Side-chain chemistry of a minibinder at the surface of XerD

A surface that mixes charged and nonpolar groups poses an awkward chemical problem: a binder must cover the greasy patches without stranding the charges beside them. The site studied here, on the tyrosine recombinase XerD from Lactococcus, was such a surface, with glutamates on helices, basic and aliphatic residues alternating along a strand, and a phenylalanine on a loop. The binder was a helical protein of 90 residues. All structures and binding effects described here were computed, and none was measured.

Target sequence: MLKEYHKIQQVEAVKKETKQKAEIKNLSLVYRPITSPGHFLAFLILEFGLTFSEIQQLRWENFNWKFKILTVEKAGLKRVLPIRDKFALYTQRINNADELFTKSRQFLYLELKKYTDLTAKELREQYILQQVRAGKTVYELAEALGLSTTTTLEKYYK

Starting binder sequence: MTERERRRHALVERGLNRILDPGASEAFRRLMEDVGLALASYAEVLQDRGASREEIEEKYQEFLRHTKDDVTPQEARIFRGMVEFLMAAM

Predicted structure:
């Protein structure tokens, strides 16, 4: 079951109740039907931990709705991330004419700024904090982020 | 790419070469590769947490059941074949 798959990716937090360090924000409004390019952009970063560069390389073919997987490529290397069932519902209302994936970094920056005061870097940090709270090991998280080492993540696992 | 990731990709490639029809399109091959990588990665997480071979197989059977009505007969056959291949390689 896809829910169990996501649950197992969310390791128990018993070893990593480290949420006293950086502040997790209430971002529940992001997990609602998408209303704008900036909203979709924030959702992609929060749900998948993606950078602007990775988002710019996405195509709709990378989202497989039958198997509930997203394929992300970075520097010719591929990783596969689960898509939660509710994500499909959030994106069903996005008009095809409004594809983020073909837009410049300046466009992405400006659309995100219209939607939220948080930068892409801050949103990606929120993804990291949520995964740590959920009990992901530093190695699982590095893999989910497409990182070859764990060095930049170590501060979250003191 | 880490050594674990390299081994995972190599394993999935071997499985697809054995299972995938010779006439399959590049798009279909890419799809089934992605599915195979997801399955292999899932097993790795379960193994890291101490799951037995039998527990992993049951999770794979659960995945098969949940996708059955959404996939074509060809997709289902390749999916089952990949599951069998990955279990045998364990």

Each mutant was made from the running best, initially the starting binder, and was compared with it.

The first mutant combined E62Q and E75S, and it ranked far lower in silico. The binder's Glu62, on helix 3, had lain near the like-charged Glu4 of the target, while its Glu75, on helix 4, had formed a salt bridge with target Lys66 and rested against Phe67. Serine is too short and lacks the charge to replace that bridge, which may have outweighed any relief from neutralizing position 62. The mutant could not be placed reliably on the target, however, and neither edit could be blamed alone.

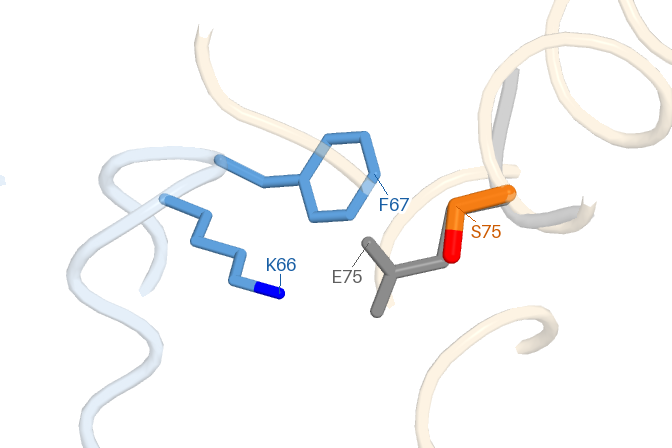
E75S laid onto the earlier design's pose near target Lys66 and Phe67, with the old side chain gray, the new one orange and target residues blue. Only one of the repeated predictions is pictured each time, with dashes for its possible hydrogen bonds; the text follows the consensus of the predictions, so the two can differ.

With H9N, on helix 1, predicted binding was stronger. The binder's His9 had made a hydrogen bond to the backbone of target Lys78. Asparagine kept that bond and also packed against Leu77, as the binder's Arg6 now did. The smaller amide plausibly let the helix settle against the strand, although salt bridges from binder Asp34 to target Lys78 and from binder Lys59 to target Glu4 disappeared. This mutant became the running best.

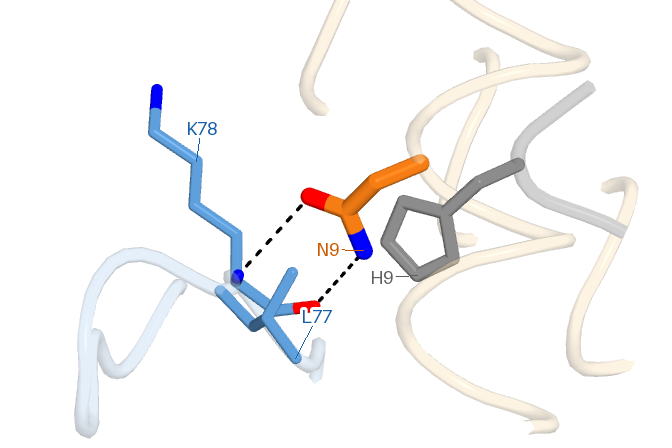
H9N beside target Leu77 and Lys78.

E33R, on helix 2, underperformed badly in silico. The binder's Glu33 had lain against target Lys78 and formed a salt bridge with it, so arginine put a positive charge next to another. Repulsion may have contributed, but no dependable model of the complex emerged to test that idea, and the edit was set aside.

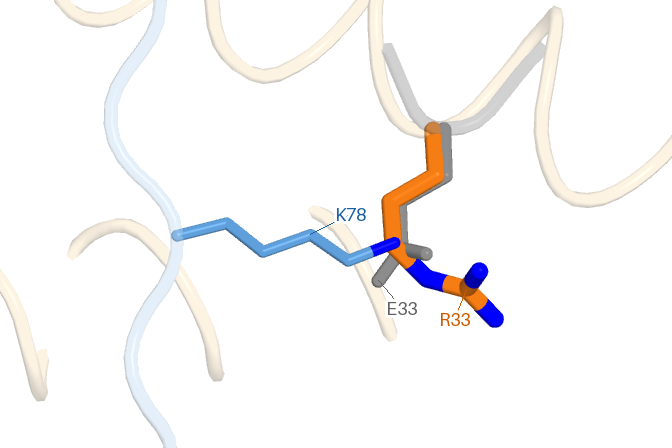
E33R laid onto the earlier design's pose next to target Lys78.

A turn further along the same helix, L37M ranked lower. The binder's Leu37 had touched both Lys78 and Val80 on the target strand, whereas methionine touched only Val80. Branched leucine probably filled the space beside the lysine's aliphatic stem better than the slender, flexible methionine, and it was retained.

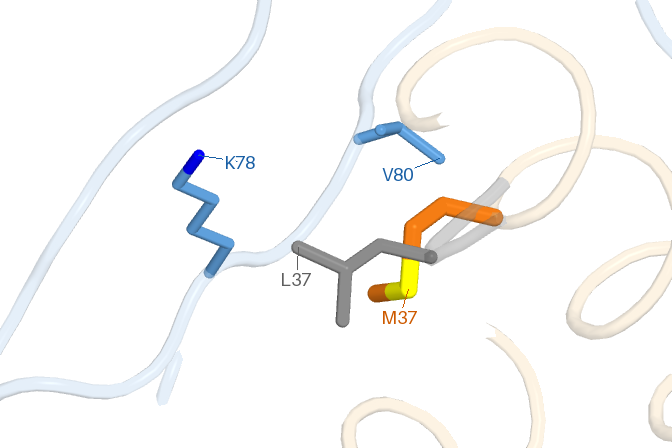
L37M with target Lys78 and Val80.

The next mutant, E5M on helix 1, outperformed the running best by a wide margin in silico. The binder's Glu5 had sat close to target Glu143, acid beside acid. Methionine instead packed against Leu77 and Arg79 on the strand, and elsewhere binder Leu31 and Thr67 met target Asn64 and Met1, respectively. The likely benefit was twofold, since one edit removed a repulsion and added nonpolar contact. E5M joined H9N in the running best.

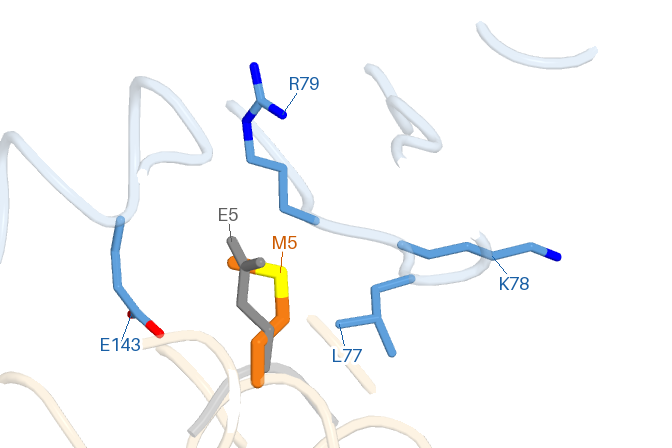
E5M near target Leu77, Lys78, Arg79 and Glu143, with the old binder laid onto the new pose.

Together, T2E and R30H were expected to hurt binding. At the start of binder helix 1, threonine and glutamate alike only grazed target Leu77 and Ser148. On helix 2, Arg30 had packed against target Glu61, but the shorter, mostly neutral histidine left that acid and merely brushed Lys78. The hydrogen bond from binder Asp34 to target Asn64 was also lost. The contacts pointed toward position 30, though the two edits were not separated, and neither was kept.

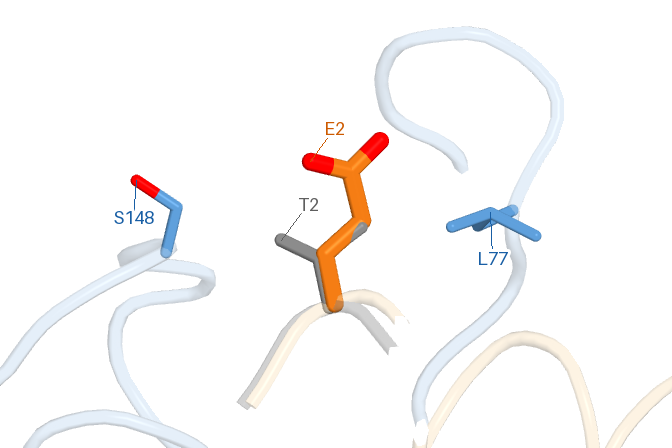
T2E near target Leu77 and Ser148.

E33T left predicted binding essentially unchanged. Threonine gave up the packing and salt bridge that binder Glu33 had made with target Lys78 and found no lasting partner, while binder Val45 came against target Glu140. The bridge therefore seemed dispensable, perhaps because an exposed ion pair gains little over hydration of its separate charges. Its loss alone was unlikely to explain the earlier result with arginine. The running best stayed as it was.

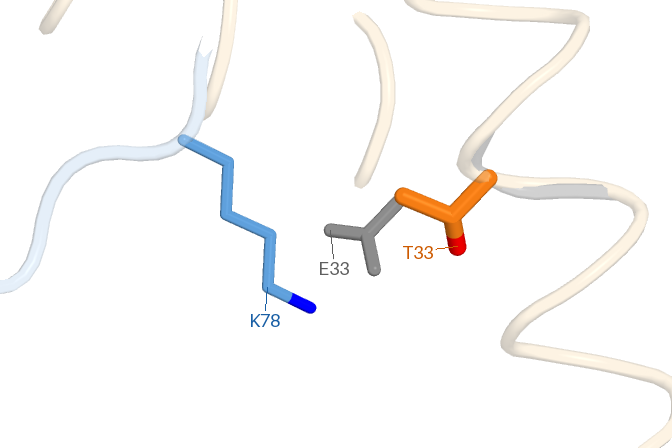
E33T next to target Lys78.

V71A, in a binder loop, also ranked about level with the running best. Valine had packed on target Phe67, whereas alanine made only glancing contact with Lys66. Binder Glu75 took up contact with Phe67 and Asp70 gained a backbone hydrogen bond to target Lys66, while binder Ala38 and Thr67 lost touch with target Tyr5 and Met1. These exchanges may have roughly cancelled, and the edit was not carried forward.

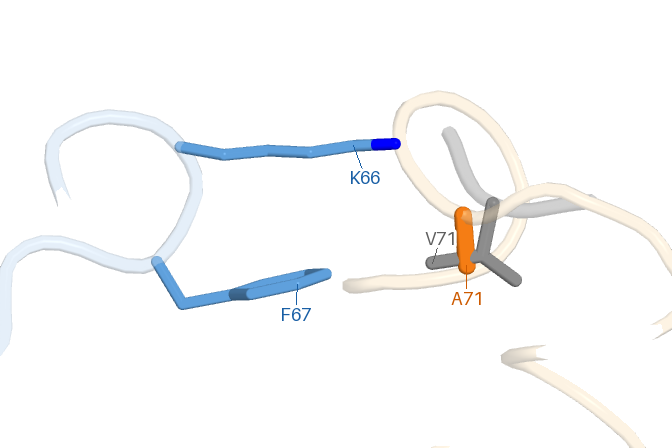
V71A with target Lys66 and Phe67.

Predicted binding was weaker with N9K. The binder's Asn9 had both packed against target Lys78 and hydrogen-bonded to its backbone, but lysine did neither and only skimmed Gly76 and Leu77. Contacts shifted on binder helix 2 as well, where Arg30 left target Glu61 and Asp34 lost its bond to Asn64. A long cationic chain seemed poorly suited to a close backbone contact on an already basic strand, and asparagine stayed.

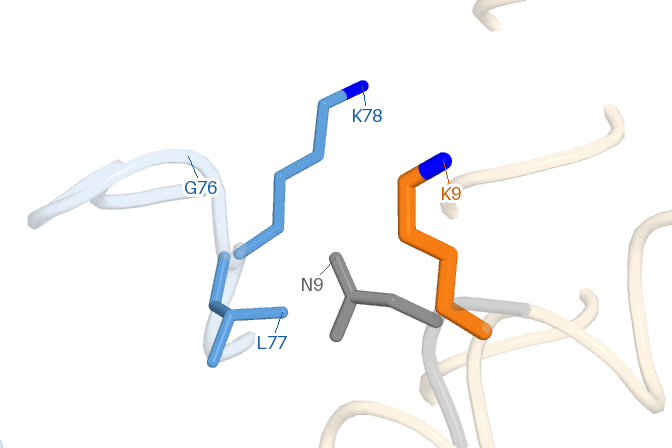
N9K beside target Gly76, Leu77 and Lys78.

The mutant carrying R8W and R49Y ranked much lower in silico. Binder Arg8, on helix 1, had formed a salt bridge with target Glu143, and Arg49, on helix 2, had done so with Glu140. Neutral aromatic rings could reproduce neither pairing, and the modelled binding mode became too uncertain to assign new contacts. The result suggested that this acidic helix called for positive partners, without showing what each arginine contributed. Both were retained.

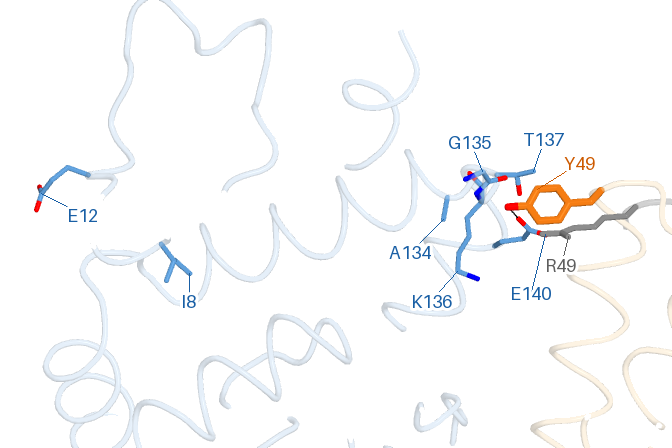
R49Y among target residues including Ile8, Glu12, Lys136 and Glu140.

L46F, on helix 2, underperformed in silico. Leucine and phenylalanine both packed on target Ile8, so the local contacts did not explain the difference. Further away, binder Leu31 and Asp34 lost packing and a hydrogen bond, respectively, with target Asn64, while Ala38 gained contact with target Ile69 and Asp70 a backbone hydrogen bond to Lys66. The larger ring may have shifted the helix, and it was not adopted.

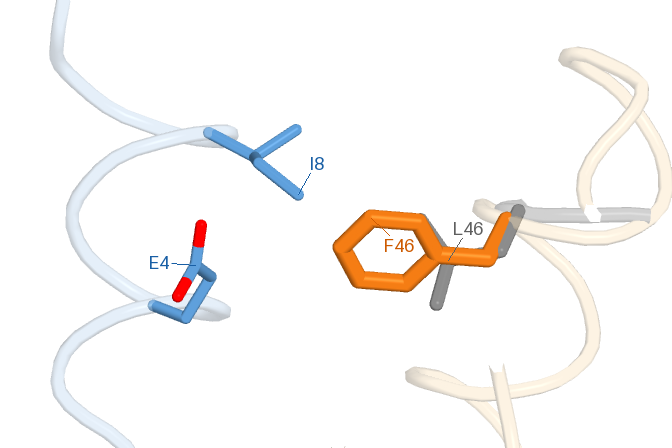
L46F near target Glu4 and Ile8.

Pairing T2A with N9E gave weaker predicted binding. Alanine, like threonine before it, scarcely touched target Leu77. Glutamate at binder position 9 preserved the hydrogen bond to the Lys78 backbone but packed on Leu77 in place of Lys78. As with N9K, binder Arg30, Glu33 and Asp34 lost contacts with target Glu61, Lys78 and Asn64, respectively. The backbone bond alone apparently did not secure the fit, although T2A could have shared in the decline. Both edits were dropped.

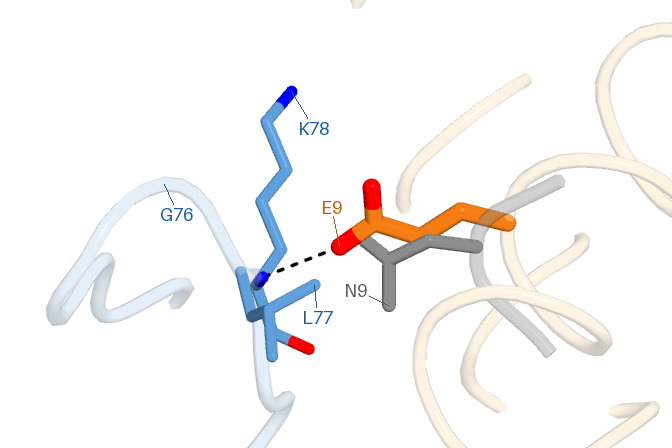
N9E beside target Gly76, Leu77 and Lys78.

R49Q was expected to hurt binding severely. The salt bridge from binder Arg49 to target Glu140 gave way to a marginal contact from the shorter, uncharged glutamine, and binder Asp34 again lost its hydrogen bond to target Asn64. Because glutamine remains polar, the result implied that charge and reach were what mattered here. It also showed that losing Arg49 alone could be costly, whatever R8W had done in the earlier pair. Arginine remained in place.

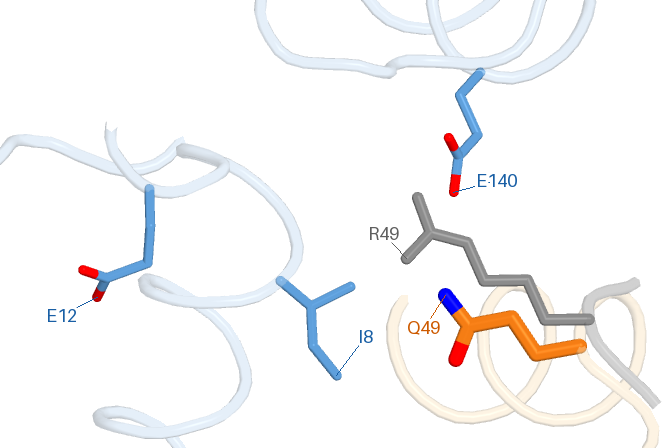
R49Q with target Ile8, Glu12 and Glu140.

E33R combined with E44H, both on helix 2, outperformed the running best in silico. Binder Arg33 still packed against target Lys78, without the salt bridge that glutamate had made. Binder Glu44 had been near target Glu143, and histidine removed that like-charge pairing while making no steady contact of its own. Binder Arg4 gained a salt bridge to Glu143. Relief of repulsion was a plausible cause, but E44H was never tested alone. Arginine at position 33 had fared poorly in a binder that still carried Glu5 and Glu44, so its effect appeared to depend on context. Both edits entered the running best.

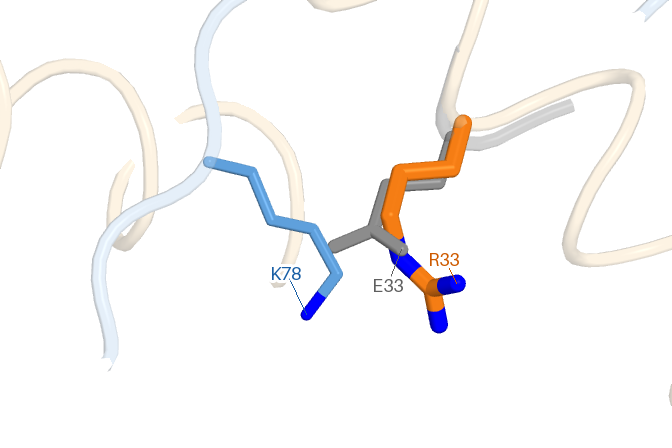
E33R next to target Lys78.

With L37F, predicted binding fell sharply. Phenylalanine touched target Lys78 and Val80 just as leucine had, and binder Asp34 even regained a salt bridge with Lys78. On helix 1, however, binder Met5 and Arg6 lost contact with target Leu77, and Arg4 lost its bridge to Glu143. The bulky ring may have pushed that helix out of position. Taken with L37M, this suggested a space that favored the shape of leucine, which was kept.

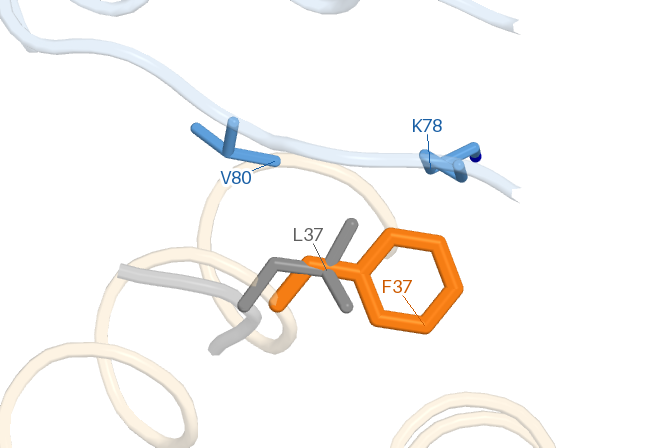
L37F with target Lys78 and Val80.

M1F, at the binder's amino terminus, ranked far lower in silico. Methionine had packed against target Tyr139, Ala142, Glu143 and Ser148. Phenylalanine kept the helical partners but exchanged Ser148 for Thr149 and Thr150, and across the interface binder Leu31 and Asp34 lost their hydrogen bonds to target Asn64. The rigid ring may have tilted the binder where flexible methionine could adapt, so the edit was discarded.

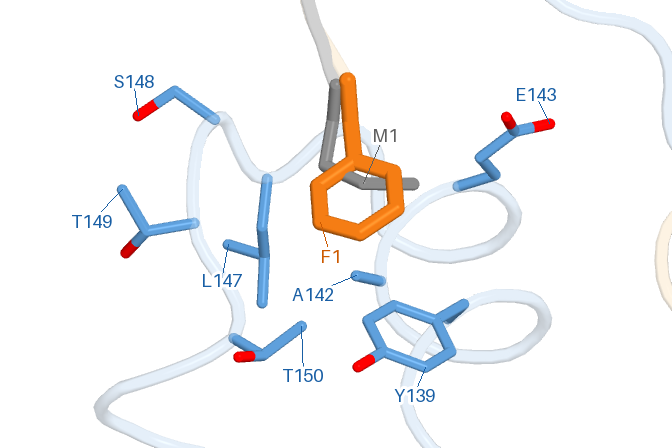
M1F among target Tyr139, Ala142, Glu143, Leu147, Ser148, Thr149 and Thr150.

The best design overall carried E5M, H9N, E33R and E44H. It far outperformed the starting binder in silico, and its interface was modelled with confidence.

Final binder sequence: MTERMRRRNALVERGLNRILDPGASEAFRRLMRDVGLALASYAHVLQDRGASREEIEEKYQEFLRHTKDDVTPQEARIFRGMVEFLMAAM

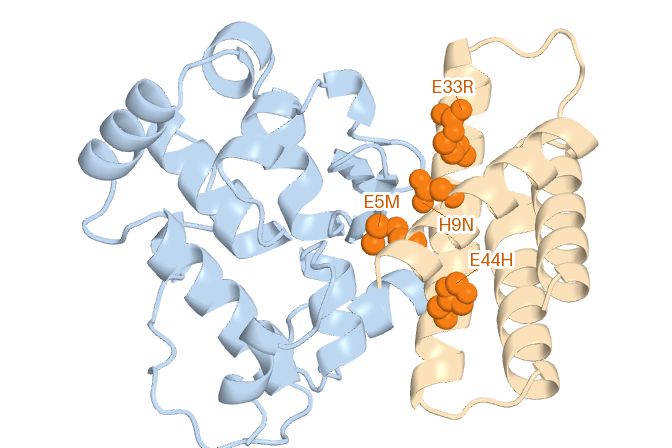
The whole final complex, with the target pale blue, the binder pale orange and side chains that differ from the start shown as orange spheres.

Overall, the predictions favored positive charge facing the target's acidic helix, with binder Arg49 at Glu140 and Arg4 and Arg8 at Glu143. They favored removing nearby binder acids, clearly at position 5 and possibly at position 44. Along the target strand, they preferred methionine at binder position 5 against Leu77 and Arg79, a small neutral amide at position 9 for the Lys78 backbone, and leucine at position 37 against Lys78 and Val80. Methionine suited position 1, beside target Tyr139 and Ala142. Binder Val35, Val71 and Phe79 covered target Phe67, while Asp34 hydrogen-bonded to Asn64 and Thr71, and the Asn64 bond was missing in many lower-ranked mutants. Binder Arg30 and Glu75, facing target Glu61 and Lys66, seemed worth keeping, though they were altered only in paired edits. Positions 33 and 71 tolerated smaller side chains. The changes that the predictions disfavored were neutralizing Arg49, placing a charge at position 9, and substituting phenylalanine for the aliphatic residues at positions 1, 37 and 46.